An aspartate sits on a loop of the Roadblock/LAMTOR2 domain-containing protein from Pleurotus, offering a charged group at the edge of a largely hydrophobic surface of helix and strands. A series of nanobody variants was ranked against this site. All structures and binding outcomes were computed rather than measured.

Target sequence: MSTPEIDHTLSLLSSHRTVLGYVVLSRGHPHGIVRQSGVIFDGEHGRKYAIAIGKIMESVQSSLEDLSDDPNGGDEVRFLRIRTKRHEIMVSPDDKYLLAVLHDPAS

Starting nanobody: QWQLVESGGGLVQAGGSLRLSCTASGFPKDNKLMGWYRQTAGNEREWVAFILGVTYILYADSVKGRFTISRDNAKNTVYLQMNSLKPEDTAVYYCAAISISRLQVSWGQGTPVTVSS

A model of the two together, with the target as the first chain:
Amino acid sequence: MSTPEIDHTLSLLSSHRTVLGYVVLSRGHPHGIVRQSGVIFDGEHGRKYAIAIGKIMESVQSSLEDLSDDPNGGDEVRFLRIRTKRHEIMVSPDDKYLLAVLHDPAS
Amino acid sequence: QWQLVESGGGLVQAGGSLRLSCTASGFPKDNKLMGWYRQTAGNEREWVAFILGVTYILYADSVKGRFTISRDNAKNTVYLQMNSLKPEDTAVYYCAAISISRLQVSWGQGTPVTVSS
């Protein structure tokens, strides 16, 4: 099974000059950090940042579910892109985990 | 079982163009990160391009400006448009699909590209 292969592939993503880091979070509450890379995600501040990204993603998902007239067929976030003053955050959720990539748009 | 099928490789003159396609089947909705790699005999696979979602795209420096990755989610297909090809682009090109939910990478069988001078 491909655990070393996925780590190698994610390391190539994080080695790109415009990528500040990435995080893989478990879905649910509280979010758990499964993988991380990049100084932006180190330490207590980094951990809080990763968890905040997860909370933002789930809040968007919950808001969309609240709009559905079919409780079993609610819409799903497939990709979330957030541009802040400093960074761009790409969030790709799926059933079990989500991937968030922090990108420097001024590169 | 997840399957990736590449197509579009072949023989082309330097300066020419090819478009590679990679169609995924059997993948659940959780597969959002895809990419292209290439490999020459006796060497490790070299990363070429990644696409996450539809709009987040990264290229290796050696191909930036010449290659374009794109995807058509309705067809579950990723493309690699290769322009201004050089002999050093000669390789077997592999599509990869990265499942975050399964912590797995799936590979196609490869499509050979030969660029003659």

Residues are numbered sequentially along each chain, without an antibody numbering scheme.

## Variant 1: position 98

The CDR3 mutation I98→L left predicted affinity about the same. Leucine kept isoleucine's contacts with I6 and T9 on the target's helix and also reached L10. The extra packing brought no evident benefit, so the starting nanobody remained the working design.

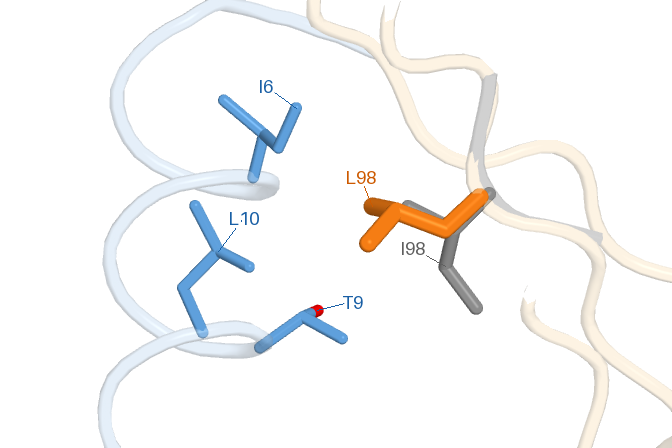
I98→L beside target I6, T9 and L10, with the old side chain gray, the new one orange and target residues blue. In every panel, a dashed line is a polar contact in that particular model; the text counts only contacts that most of the models share.

## Variant 2: position 52

L52→V, in CDR2, lowered predicted affinity and was dropped. Leucine had rested against target F79, S92 and L99, whereas valine met F79 and M90. Binder T55 also lost a hydrogen bond to target R81, suggesting that the shorter side chain seated the loop less well.

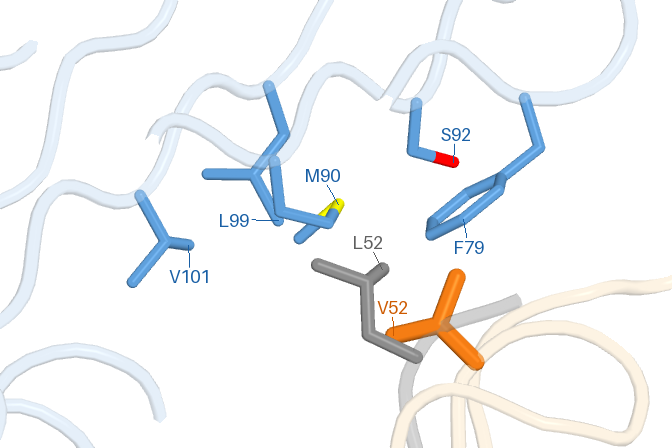
L52→V among target F79, M90, S92, L99 and V101.

## Variant 3: position 34

Predicted affinity was higher with M34→T, in CDR1, which entered the working design. Neither side chain touched the target consistently, so the contacts did not explain the gain.

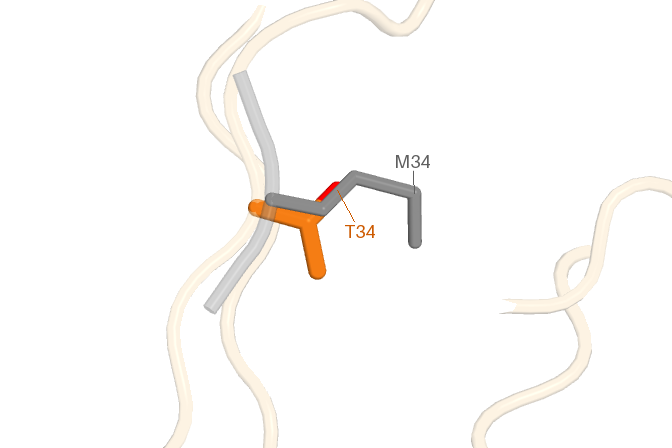
M34→T, with no target residue near enough to be drawn.

## Variant 4: positions 50, 56 and 58

F50→I + Y56→M + L58→T was predicted to be severely damaging and was rejected. Of target T9, L12 and L13, position 50 retained only L12. Methionine still lay against target H103 but lacked tyrosine's hydrogen bond, and threonine only grazed target H16. CDR2 probably needed its larger side chains to cover this surface, although their contributions were not separated.

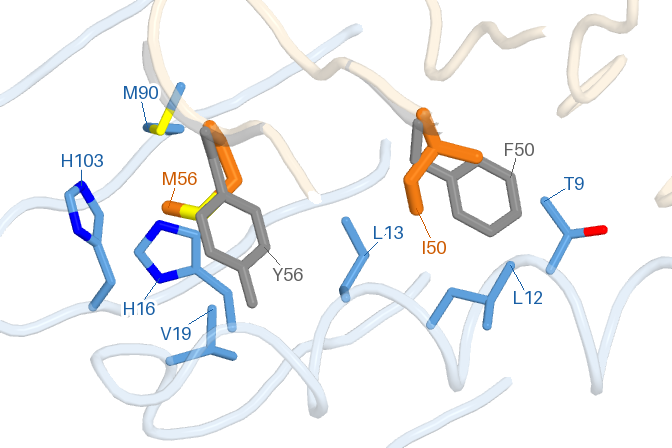
Y56→M and F50→I near target T9, L12, L13, M90 and H103, with the old binder superimposed on the new pose.

## Variant 5: position 105

With V105→I, in CDR3, predicted affinity decreased sharply, and valine was retained. Valine had contacted target E5 and I6, but isoleucine met only E5. In CDR2, hydrogen bonds from T55 to target R81 and Y56 to target H103 were also lost, so one extra methyl group may have shifted the whole binder.

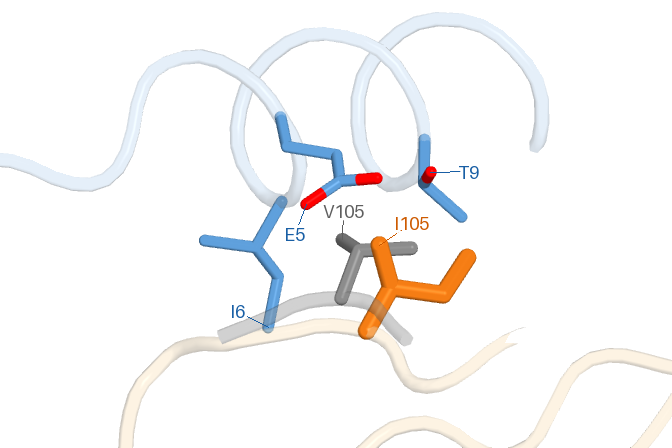
V105→I beside target E5, I6 and T9.

## Variant 6: positions 52, 53 and 98

L52→T + G53→N + I98→E gave far lower predicted affinity and was discarded. The binder could not be placed reliably, leaving its new contacts unknown. A plausible cause was the introduction of polar and charged groups where leucine had covered target F79 and L99 and isoleucine had met target I6.

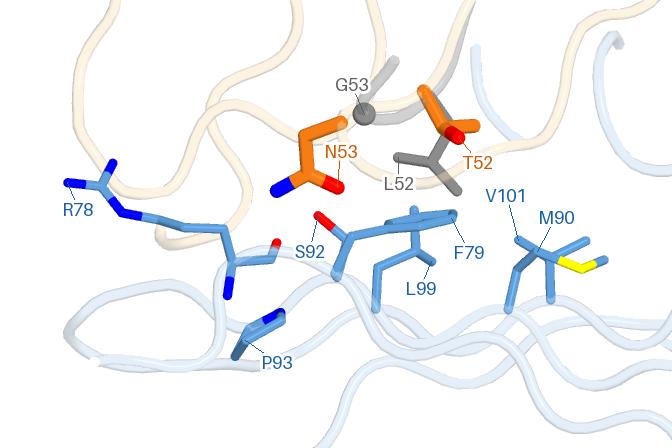
L52→T and G53→N near target F79, S92 and L99, with the variant superimposed on the earlier pose.

## Variant 7: positions 30, 33 and 100

The combination D30→E + L33→V + I100→E was predicted to impair binding greatly and was not kept. Position 30 lost its salt bridge to target R78, while position 33 stayed in marginal contact. At position 100, glutamate gave up packing against target Y97 and brought a negative charge close to target D94, where repulsion probably added to the loss.

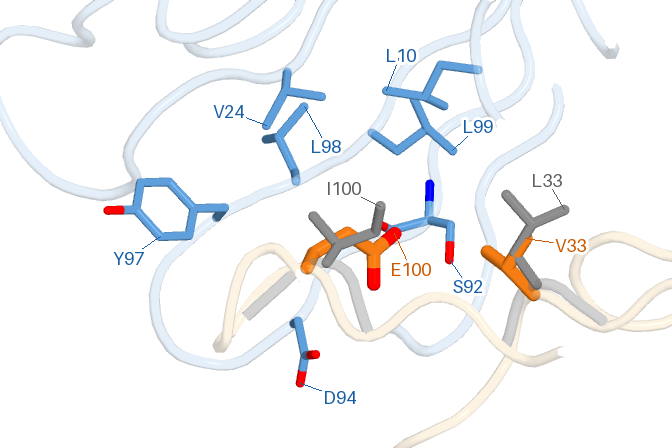
I100→E and L33→V near target L10, D94, Y97 and L99.

## Variant 8: positions 56 and 103

Predicted affinity fell steeply with Y56→A + L103→F, and the working design stood. Alanine lost all of tyrosine's contacts with target F79, M90, V101 and H103. Phenylalanine in CDR3 added target V34 and R35, but any benefit was apparently too small to offset removing the ring from the strands.

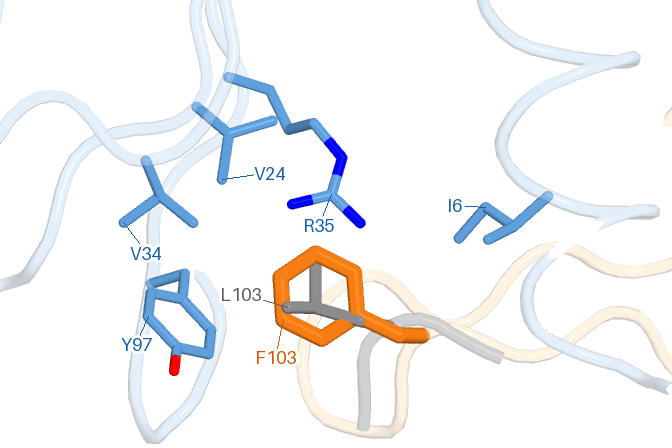
L103→F among target I6, V24, V34, R35 and Y97.

## Variant 9: positions 33 and 106

L33→R + S106→T was predicted to be damaging and was set aside. Arginine in CDR1 formed hydrogen bonds with target S92 and a salt bridge with D94, while position 106 lost a faint contact with target M1. Binder F50, however, came away from target T9 and L12. The new polar bonds may not have repaid that lost packing.

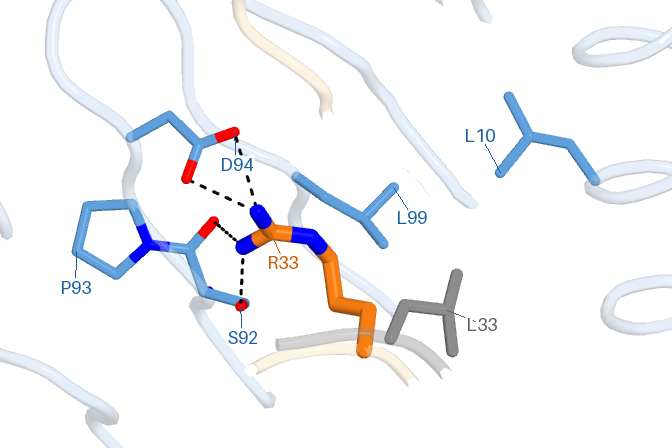
L33→R near target S92, P93 and D94.

## Variant 10: positions 32 and 101

Predicted affinity was much lower for K32→N + S101→V, so neither mutation was adopted. Position 32 lost its hydrogen bond to the backbone of target P93. Serine had been hydrogen-bonded to target D94, whereas valine, lacking a hydroxyl, settled against target V24, Y97 and L99. CDR3 had probably lost a polar anchor.

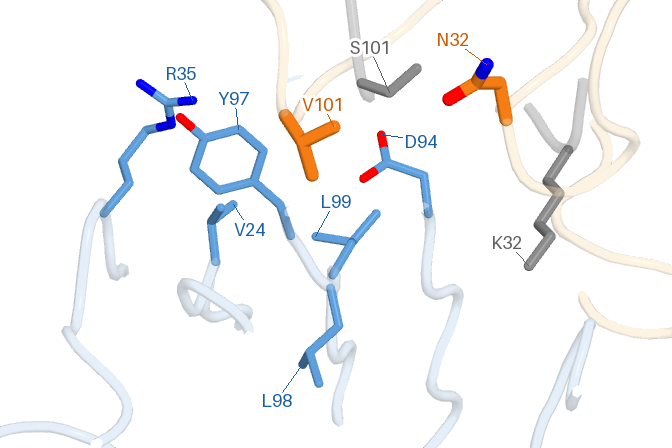
S101→V and K32→N near target V24, D94, Y97 and L99, with the old binder superimposed on the new pose.

## Variant 11: position 33

L33→F decreased predicted affinity, and leucine stayed. The ring pressed against target L10, L13 and L99, where leucine had only brushed L10 and L99. Binder F50 lost target T9, hinting that added bulk disturbed neighbouring packing.

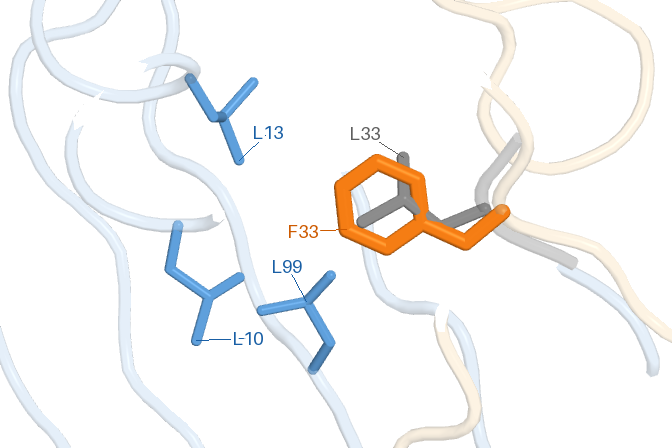
L33→F beside target L10, L13 and L99.

## Variant 12: positions 33, 100 and 104

L33→I + I100→L + Q104→S was predicted to impair binding and was not carried forward. Isoleucine 33 engaged target L99, position 100 exchanged target Y97 for D94 and L98, and the shorter serine released target M1. Binder F50 and L52 each lost a hydrophobic contact, and S101 lost a hydrogen bond to target D94. No single mutation could be held responsible.

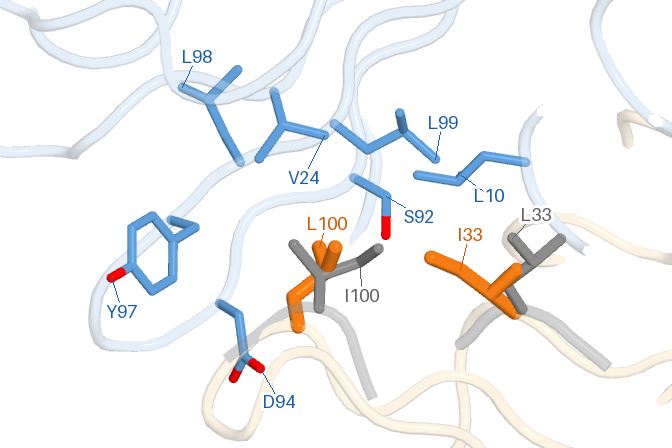
I100→L and L33→I near target D94, Y97, L98 and L99.

## Variant 13: positions 33, 59 and 103

A large decrease in predicted affinity followed L33→I + Y59→K + L103→F, leaving the working design unchanged. Position 33 made little contact, position 59 in CDR2 lost its backbone hydrogen bond to target H16, and position 103 traded target I6 for V24 and V34. Reduced packing by binder F50 and L52 may also have contributed.

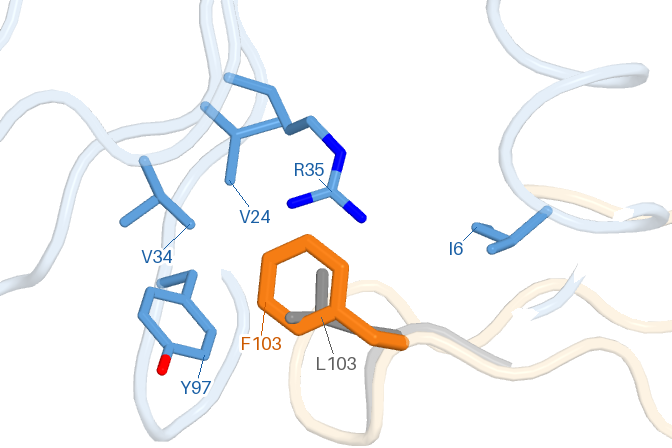
L103→F near target I6, V24, V34 and Y97.

## Variant 14: positions 32 and 98

K32→R + I98→L was predicted to be advantageous, and both mutations joined the working design. Leucine again reached target L10. Arginine made no stable contact, but binder N31 took over lysine's hydrogen bond to the backbone of target P93. Because I98→L alone had been neutral in the starting nanobody, the gain may have depended on a rearranged CDR1.

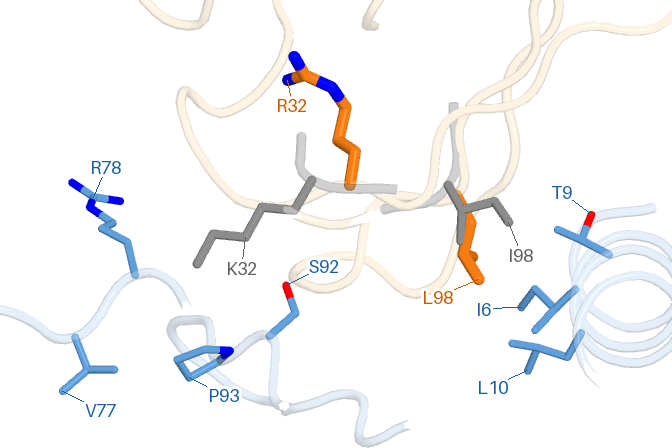
I98→L and K32→R near target I6, T9, L10, R78 and P93.

## Variant 15: positions 31, 53 and 56

For N31→R + G53→P + Y56→F, predicted affinity was far lower, and the variant was dropped. Arginine replaced asparagine's hydrogen bonds with salt bridges to target E76 and D95, but approached the positive charge of target R78. Proline made only glancing contact, and phenylalanine could not hydrogen-bond to target H103. Repulsion and the missing hydroxyl were both plausible costs.

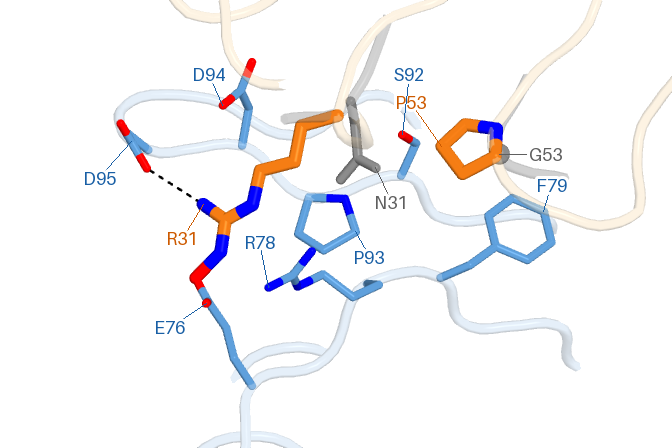
N31→R and G53→P near target E76, R78, F79 and D95.

## Variant 16: positions 31 and 98

N31→F + L98→F was predicted to be highly damaging and was rejected. Position 31 forfeited its hydrogen bonds to target R78, P93 and D94 without finding another partner. At position 98, the ring kept target I6 and T9 but missed L10, perhaps fitting the helix less well than leucine.

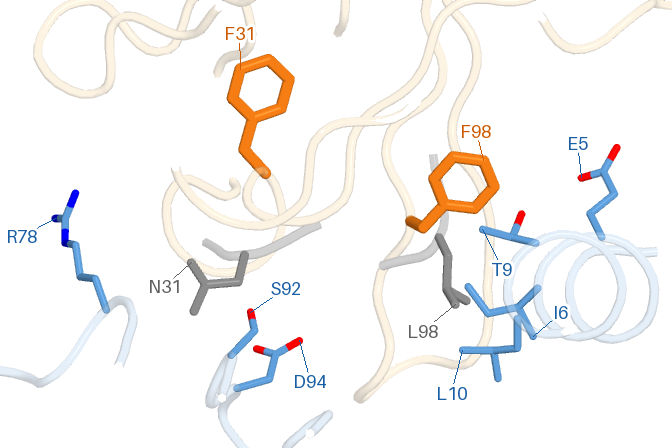
L98→F and N31→F near target I6, T9, L10, R78 and D94.

## Variant 17: positions 31, 100 and 103

Predicted affinity increased with N31→D + I100→L + L103→K, and all three were kept. Aspartate lay against target R78 and F79, forming a salt bridge with the arginine. Leucine 100 made a more compact set of contacts, with target V24 and Y97, while position 103 left those residues for target M1. Binder S101 regained a hydrogen bond to target D94. Charge pairing was a plausible source of the gain, although no variant isolated it.

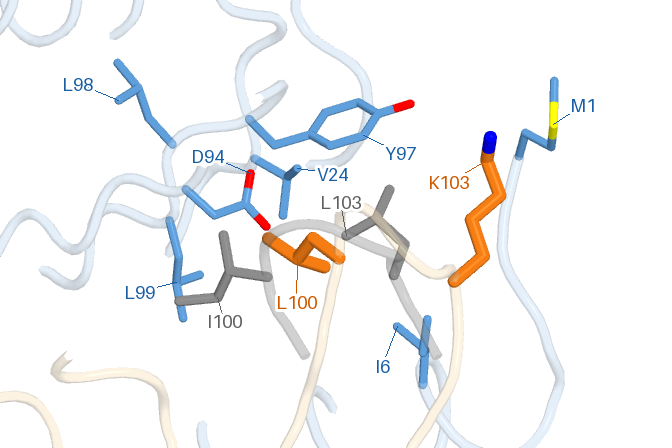
I100→L and L103→K near target M1, V24, D94 and Y97.

## The resulting design and the site's preferences

Variant 17 was the best overall, with far higher predicted affinity than the starting nanobody. It carried N31→D + K32→R + M34→T + I98→L + I100→L + L103→K.

Final sequence: QWQLVESGGGLVQAGGSLRLSCTASGFPKDDRLTGWYRQTAGNEREWVAFILGVTYILYADSVKGRFTISRDNAKNTVYLQMNSLKPEDTAVYYCAALSLSRKQVSWGQGTPVTVSS

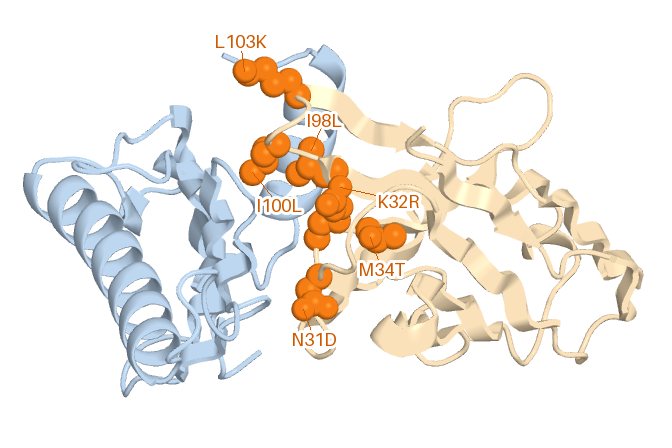
The final complex, with the target pale blue, the binder pale orange and side chains that differ from the start as orange spheres.

The predictions favoured a closely fitted hydrophobic centre. Against the target's helix, this meant an aromatic F50, leucine or isoleucine at binder position 98, and a small V105. Against the strands, it meant binder L52, an aliphatic residue at 100, and Y56, whose ring covered target M90 and V101 while it hydrogen-bonded to H103. At the rim, the favoured binder residues were polar: D31 opposite target R78, T55 at R81 and S101 at D94. Threonine was also preferred at position 34, without steady contact.

The predictions disfavoured glutamate at binder positions 98 and 100, arginine or phenylalanine at 31 and 33, extra bulk at 105, and replacement of Y56 or S101, although much of this evidence came from combined mutations. Added contacts, even salt bridges, did not raise predicted affinity when CDR2 lost part of its hold on the helix or strands.